Researcher: The target is the flagellar protein FliT from Enterobacter agglomerans: MPHNALLQTEDLLASSTELLAFATAEDWVNFGELMPQYMLRLQALCNVCFALNDPDAQAQIKPVMLRLQAQHDAVISHTRNRLDQLSYAVTSLQKSRNTARAYSDF

The starting nanobody, numbered sequentially along its chain, is: QVQLVESGGGLVQAGGSLRLSCAASGFIFSRNSMYWYRQAPGKEREWVAAISILGKIKEYADSVKGRFTISRDNAKNTVYLQMNSLKPEDTAVYYCYVDLGRDYWGQGTQVTVSA

Predicted starting complex, target first:
Amino acid sequence: MPHNALLQTEDLLASSTELLAFATAEDWVNFGELMPQYMLRLQALCNVCFALNDPDAQAQIKPVMLRLQAQHDAVISHTRNRLDQLSYAVTSLQKSRNTARAYSDF
Amino acid sequence: QVQLVESGGGLVQAGGSLRLSCAASGFIFSRNSMYWYRQAPGKEREWVAAISILGKIKEYADSVKGRFTISRDNAKNTVYLQMNSLKPEDTAVYYCYVDLGRDYWGQGTQVTVSA
């Protein structure tokens, strides 16, 4: 597979933009379907960037990588917020179940 | 099931042109970069060209830069390779490729460039 960090970075930007649109729309089904491919591509880009030794290539990629970092941070923020929502829901369900059990013991 | 079907190969004289097509199915074409590879007899398969998801980034092997152009039509699930100023050393089987977590290859189309 040829080494092409710029192409891979632009593909990750396209994927992160789609993930952000799904998160904003609360379309967690499509978000969840795209997220594994996004993570695989991110890992592949990290491997390529560790091997990159050409200063001209590094300079060309830097502005796109900064944009990708900002979008990735936003994806992570939405993911954390979703996990917090689910955690709160589970905790609330647990409390309701415990309350129902206490009343049924009477 | 994933399918990649190449077409457009043939016999052409040096200096001539060919346009290869790769029809894709069984995956979301518009979410995946597409690649062309080629394999000459007795040689390892080598990368020729790549095109990003939106078609904004196109990359080429040094041996084909300025002569070959990759393009895609996401509405038709098709990637193309326009080959101009063909040389005998371009003679190979040309393969379409996509990485979906594992490698998927087309069956290839033969391009033969006579002196």
């Amino acid at each position: 597979m040829p080494h092409n960090a710029l192409l891979q970075t632009e593909d990750l930007l396209a994927s992160s933009t789609e993930l952000l649109a799904f998160a904003t729309a609360e379309d967690w089904v499509n978000f969840g379907e795209l997220m594994p491919q996004y993570m695989l591509r991110l890992q592949a880009l990290c491997n390529v960037c560790f091997a990159l030794n050409d200063p001209d290539a590094q300079a060309q990629i830097k502005p796109v990588m900064l944009r990708l970092q900002a979008q990735h941070d936003a994806v992570i923020s939405h993911t954390r917020n979703r996990l917090d929502q689910l955690s709160y829901a589970v905790t609330s369900l647990q409390k309701s179940r415990n309350t129902a059990r206490a009343y049924s013991d009477f | 099931q994933v399918q990649l079907v190449e077409s457009g190969g043939g016999l052409v004289q040096a200096g001539g042109s060919l346009r290869l097509s790769c029809a894709a199915s069984g995956f979301i074409f518009s979410r995946n970069s597409m690649y062309w590879y080629r394999q000459a007899p007795g040689k390892e398969r080598e990368w020729v060209a790549a095109i990003s998801i939106l078609g904004k980034i196109k990359e080429y092997a040094d041996s084909v830069k300025g002569r070959f152009t990759i393009s895609r039509d996401n509405a038709k699930n098709t990637v193309y390779l326009q080959m101009n100023s063909l040389k005998p050393e371009d003679t190979a089987v040309y393969y379409c490729y996509v990485d979906l977590g594992r490698d998927y290859w087309g069956q290839g189309t033969q391009v033969t460039v006579s002196a």

Modeller: Every structure here, and every gain, loss or tie, is a computational estimate rather than a measurement.

Researcher: Is N32P, in CDR1, a gain or a loss for binding?

Modeller: A predicted loss, so the starting design remains the current lead. The binder's Asn32 hydrogen-bonds to the target's Gln37 and Arg41. Proline cannot make those bonds and constrains the backbone, which may be why no reliable complex emerges.

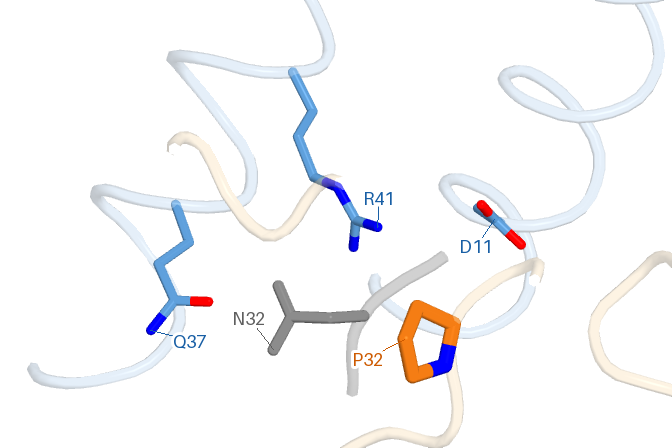
N32P beside the target's Asp11, Gln37 and Arg41, with the old side chain gray, the new one orange and target residues blue. Only one of the repeated predictions is pictured each time, with dashes for its possible hydrogen bonds; a bond that most other predictions lack is treated as absent in the text.

Researcher: Where does S52Y, in CDR2, stand relative to the current lead?

Modeller: Behind it in the predictions, so it is dropped. The binder's small Ser52 rests against the target's Leu7. With tyrosine the binding position becomes uncertain, perhaps because the ring has no room against that helix.

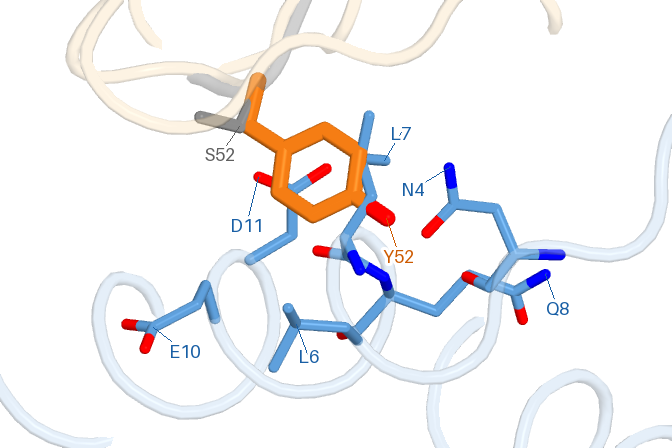
S52Y laid onto the earlier pose, near the target's Leu7, Glu10 and Asp11.

Researcher: Take R31I in CDR1 with A50R in CDR2: stronger, weaker or unchanged?

Modeller: Predicted weaker, and neither is kept. The binder's Arg31 forms a salt bridge with the target's Glu18, touches Leu34 and bonds through its backbone to Arg41. The binder's Ala50 only grazes the target's Leu7. Isoleucine gives up the charge and arginine adds bulk, so either could account for the lack of a convincing complex.

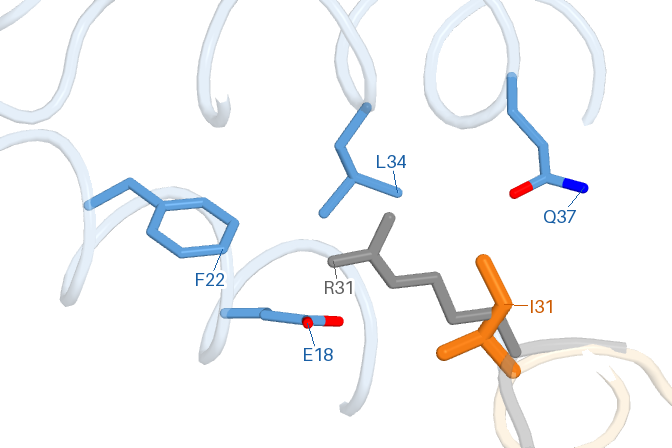
R31I laid onto the earlier pose, near the target's Glu18, Phe22, Leu34 and Gln37.

Researcher: Does R31Q together with E59Q hurt or help?

Modeller: It is expected to hurt, and the current lead stands. Glutamine cannot keep the binder's salt bridge from position 31 to the target's Glu18. The second mutation neutralizes CDR2's Glu59, which lies against the target's Asn4. The pair has no dependable placement, and their effects cannot be separated.

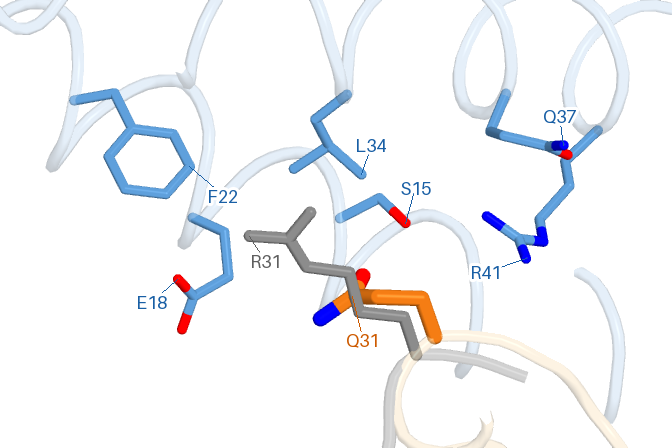
R31Q with the target's Glu18, Leu34, Gln37 and Arg41.

Researcher: How is binding affected by R31D with I51L, in CDR2?

Modeller: Positively, by prediction, and this design becomes the current lead. The binder shifts, and its Asp31 forms a salt bridge with the target's Arg41, where arginine had paired with Glu18. The binder's Leu51 makes no lasting contact, while isoleucine had brushed the target's Leu7.

The binder's Ser33 switches its hydrogen bond from the target's Asp11 to Asn4, and the binder's Trp47 and Ala50 gain contact with the target's Met1 and Pro2, respectively. The binder's Asn32 loses its bond to the target's Arg41, and its Ile53 stops packing against Asp11. The new charge pairing plausibly favors this arrangement, but neither mutation can take sole credit.

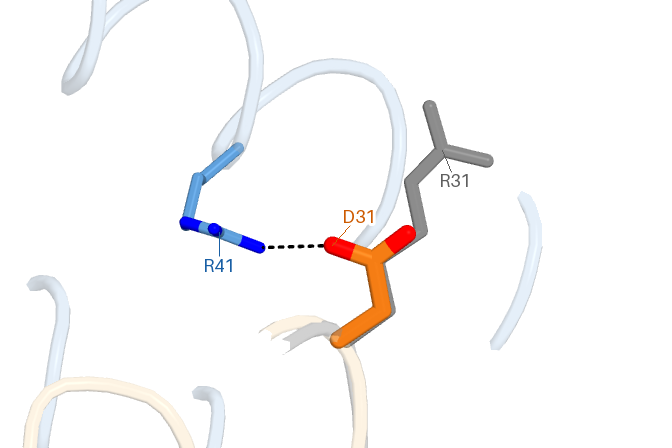
R31D and the target's Arg41, with the old binder laid onto the new pose.

Researcher: Is S33T, in CDR1, a stronger binder than the current lead?

Modeller: No, it is predicted to be about equivalent, so serine stays. Threonine also has a hydroxyl and keeps the hydrogen bond to the target's Asn4. Its extra methyl group seems tolerated without adding anything.

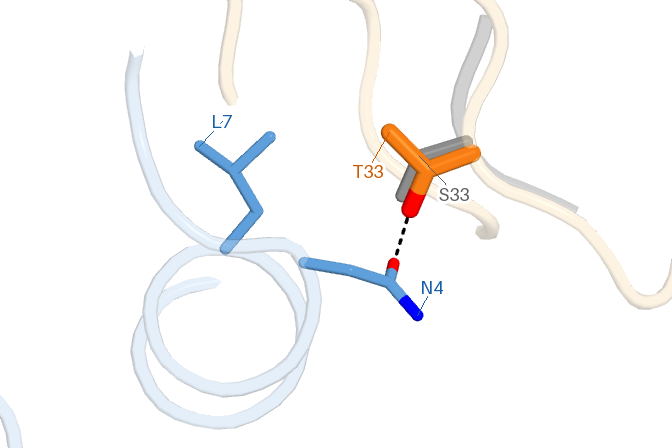
S33T beside the target's Asn4 and Leu7.

Researcher: Would you call I57V, in CDR2, a gain or a loss?

Modeller: A computed gain, and Val57 joins the current lead. Isoleucine touches the target's Leu7 and Glu10, while the shorter valine keeps only Glu10. A smaller side chain might let the loop settle more comfortably, but the contacts do not explain the improvement.

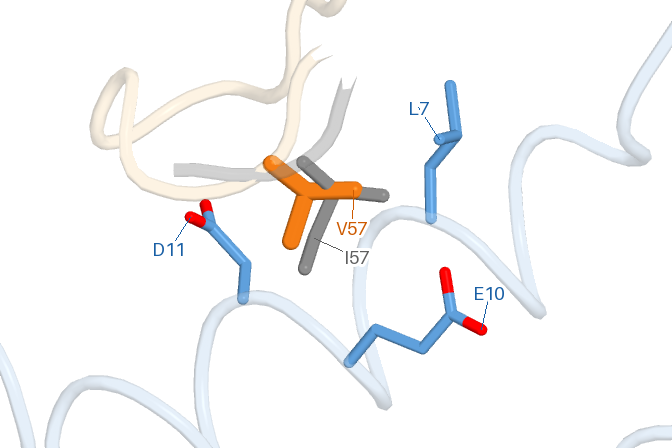
I57V beside the target's Leu7, Glu10 and Asp11.

Researcher: Where does the reversion L51I stand?

Modeller: Behind the current lead, as modelled, so leucine stays. Neither side chain holds a contact with the target, and the design slips even though the binder's Ser30 gains a backbone bond to the target's Arg41 and its Ser52 meets Leu7. Leucine apparently contributes indirectly, perhaps by shaping CDR2.

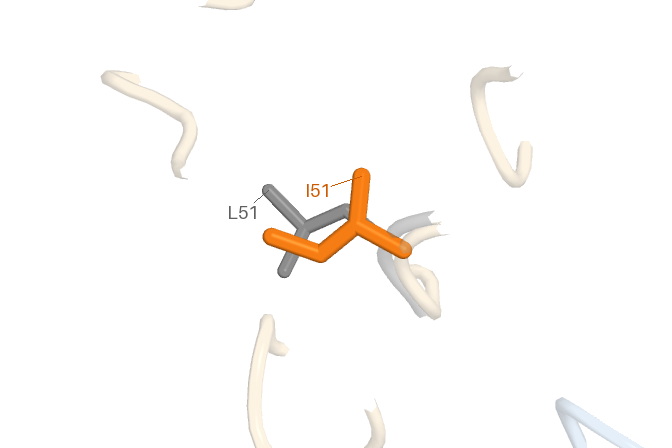
L51I, with no target residue close enough to be drawn.

Researcher: How would you sort K56N, in CDR2: stronger, weaker or unchanged?

Modeller: Weaker, by prediction, and it is set aside. The binder's Lys56 bonds through its backbone to the target's Asp11, lies along Ala14 and Ser15, and forms a salt bridge with Glu18. Asparagine adds hydrogen bonds to the target's Asp11 and Ser15 but falls short of Glu18.

Elsewhere, the binder's Tyr35 trades contact with the target's Leu7 for a bond to Asn4, while the binder's Ser52 and Val57 pick up that leucine. Losing the reach to the target's Glu18 seems to outweigh these additions.

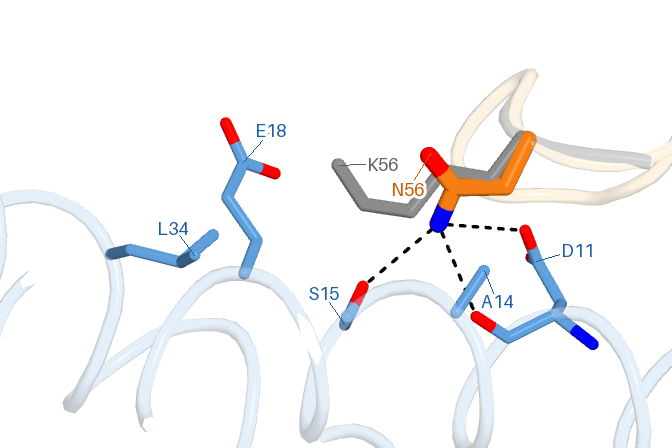
K56N with the target's Asp11, Ala14, Ser15 and Glu18.

Researcher: Do L54Q and K56H, both in CDR2, hurt or help?

Modeller: They are predicted to hurt badly, and both are discarded. The binder's Leu54 fits against the target's Asp11, Gln37 and Arg41, and glutamine loses Gln37 while gaining a bond to Ser15. Histidine at 56 lets go of the target's Ser15 and Glu18. Both backbone bonds to the target's Asp11 survive, which points toward the side chains, without saying which matters more.

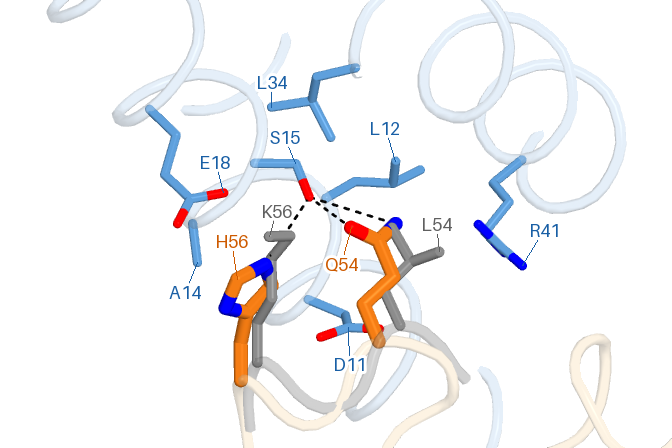
L54Q and K56H near the target's Asp11, Ala14, Ser15, Glu18 and Arg41.

Researcher: What do Y35G, in CDR1, and K56D do to binding?

Modeller: The predicted effect is strongly negative, leaving the current lead in place. Glycine removes the binder's ring that covers the target's Met1 and Leu7. Aspartate puts a negative charge near the target's Asp11 and Glu18, where repulsion is likely. Either could explain why the design finds no trustworthy fit.

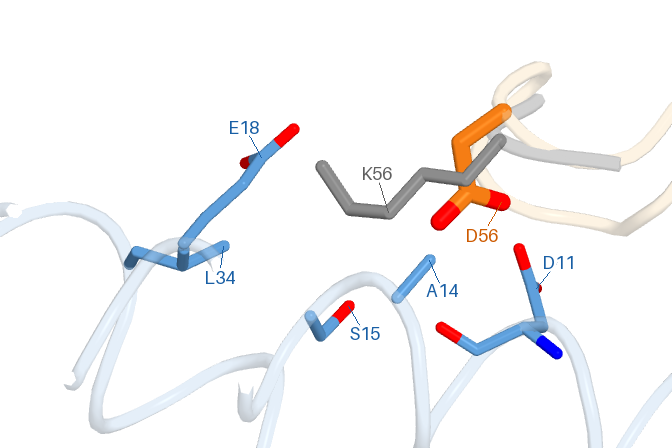
K56D laid onto the earlier pose, near the target's Asp11, Ala14, Ser15 and Glu18.

Researcher: Does D31G bind more strongly than the current lead?

Modeller: No, it is predicted to be far weaker, so aspartate stays. Glycine removes the salt bridge to the target's Arg41, and the complex is no longer well defined. That suggests the charge pair anchors CDR1, although glycine may also loosen the loop.

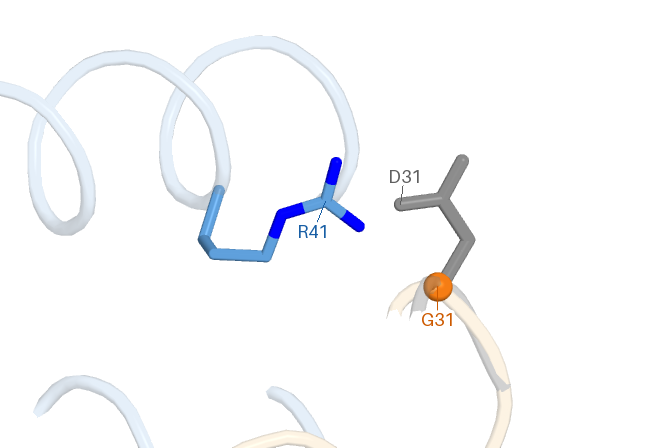
D31G laid onto the earlier pose, beside the target's Arg41.

Researcher: Is A50D a gain or a loss?

Modeller: A large predicted loss, and alanine is retained. The binder's Ala50 sits against the target's Pro2, a nonpolar contact. With aspartate there is no clear binding mode, possibly because a larger, charged group is costly to bury there.

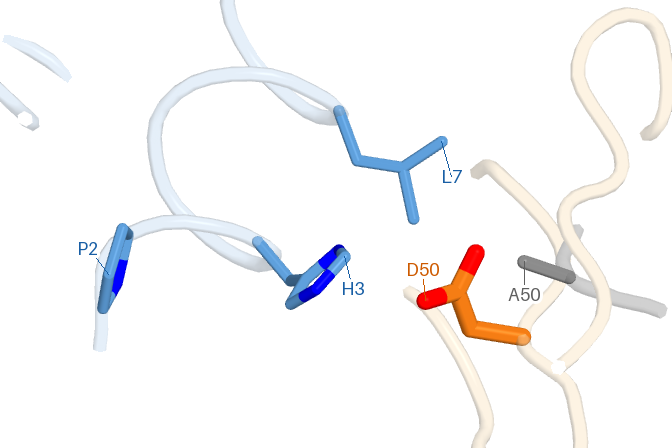
A50D near the target's Pro2, His3 and Leu7.

Researcher: How does L54V compare with the current lead?

Modeller: Far behind in the predictions, so it goes no further. Valine is still hydrophobic, but it is shorter and branches next to the backbone. It may fail to fill leucine's space among the target's Asp11, Gln37 and Arg41, or disturb the backbone bond to Asp11. Its placement is too uncertain to tell.

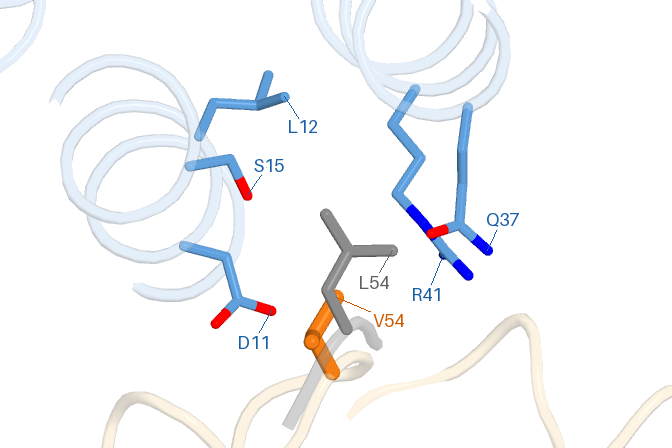
L54V with the target's Asp11, Leu12, Ser15, Gln37 and Arg41.

Researcher: Which is K56Y: stronger, weaker or unchanged?

Modeller: Predicted much stronger, and it becomes the current lead. Tyrosine keeps the backbone bond to the target's Asp11, lies along Asp11, Ala14, Ser15 and Glu18, and replaces the salt bridge to Glu18 with a hydrogen bond. Positive charge is evidently dispensable, and a broad ring with a polar tip seems to suit this helix face better.

The binder's Tyr35 gains a bond to the target's Asn4, its Ser52 and Val57 meet Leu7, and its Ala50 leaves Pro2. Those same gains accompany K56N, so the tyrosine's own contacts are the likelier explanation.

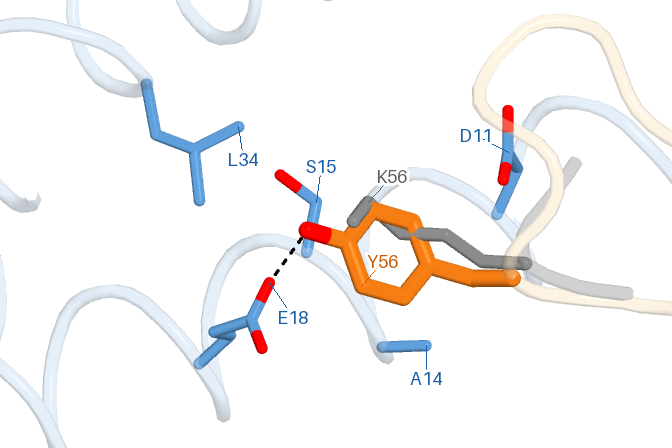
K56Y with the target's Asp11, Ala14, Ser15 and Glu18.

Researcher: Does combining S33Q with Y56Q hurt or help?

Modeller: It hurts greatly, as computed, and neither is carried forward. The binder's Gln33 keeps a bond to the target's Asn4, adds bonds to the backbone of Asn4 and Gln8, and touches Leu7. CDR3's Asp99 also bonds to the target's Asn4. The binder's Gln56 still hydrogen-bonds to the target's Glu18 but no longer packs against it or Ser15. Losing the ring may outweigh the new bonds, though the larger residue at 33 could also be responsible.

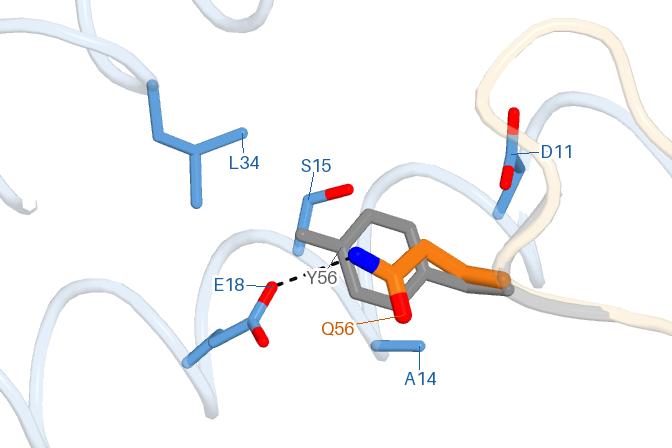
Y56Q with the target's Asp11, Ala14, Ser15 and Glu18.

Researcher: How does L54D affect binding?

Modeller: Very negatively, by prediction, so leucine stays. The binder's Leu54 now rests against the target's Asp11 and Arg41. Aspartate might seem a partner for the arginine, but it would also sit beside another acid and give up nonpolar surface. No credible complex results.

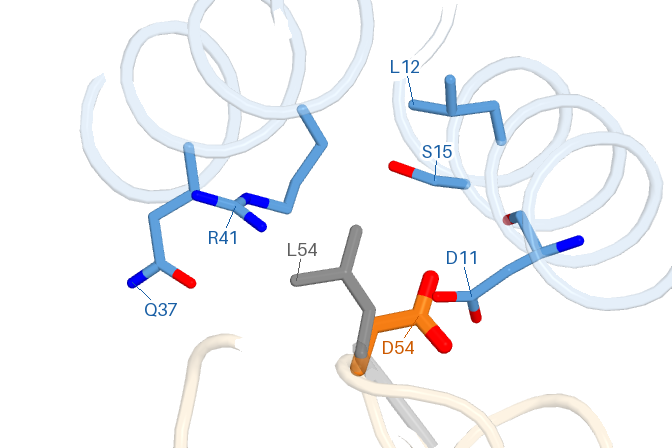
L54D laid onto the earlier pose, near the target's Asp11, Gln37 and Arg41.

Researcher: Is D31I with I53Q, in CDR2, stronger than the current lead?

Modeller: No, it is expected to be far weaker, and both are dropped. The binder's Ile31 touches the target's Leu40 and Arg41 and bonds through its backbone to Gln8, but the salt bridge is gone. The binder's Gln53 keeps isoleucine's contacts with the target's Gln8 and Arg41 and bonds to the Gln8 backbone, yet it only touches Asp11, losing the backbone bond there. The binder's Tyr35 also moves its bond from the target's Asn4 to the Pro2 backbone. The missing salt bridge echoes D31G, but either mutation may contribute.

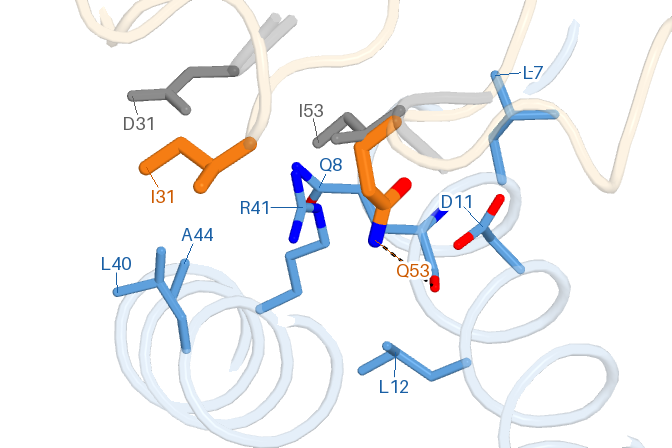
I53Q and D31I near the target's Gln8, Asp11, Leu40 and Arg41.

Researcher: Which design is best overall?

Modeller: The one carrying R31D, I51L, I57V and K56Y. It is predicted to bind far better than the start, with a confidently modelled interface. Its sequence is: QVQLVESGGGLVQAGGSLRLSCAASGFIFSDNSMYWYRQAPGKEREWVAALSILGYVKEYADSVKGRFTISRDNAKNTVYLQMNSLKPEDTAVYYCYVDLGRDYWGQGTQVTVSA

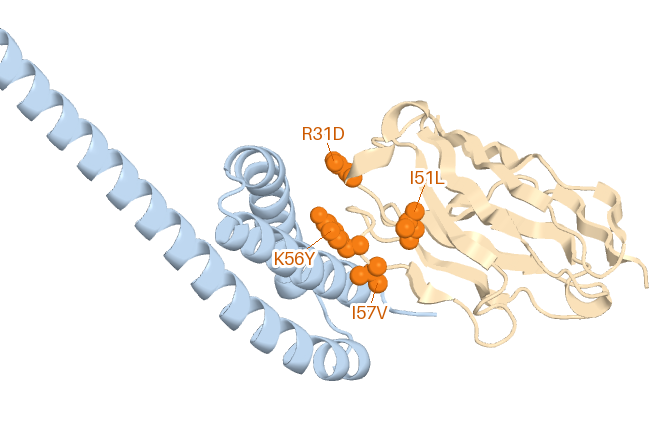
The whole final complex, with the target pale blue, the binder pale orange and side chains that differ from the start as orange spheres.

Researcher: What does this target want from a binder?

Modeller: The predictions favor a CDR2 seated along the target's first helix. There the target's Asp11 takes hydrogen bonds from the binder's Ser52 and from the backbone of its residues 53, 54 and 56. Position 56 does best with tyrosine, covering the target's Ala14 and Ser15 and reaching Glu18. Position 54 prefers leucine against the target's Asp11 and Arg41, and position 31 an aspartate paired with that arginine.

Toward the target's N-terminus, the favored design has a small hydroxyl side chain at 33 bonding to Asn4, and the binder's aromatic Tyr35 and Trp47 covering Met1, with Leu7 and Pro2 alongside. Leucine at 51 and valine at 57 are preferred for reasons the contacts leave open.

The predictions argue against bulk at 52, charge at 50, valine or aspartate at 54, short polar residues at 56, proline at 32 and removing the acid at 31. Added hydrogen bonds do not appear to make up for lost packing or a lost salt bridge.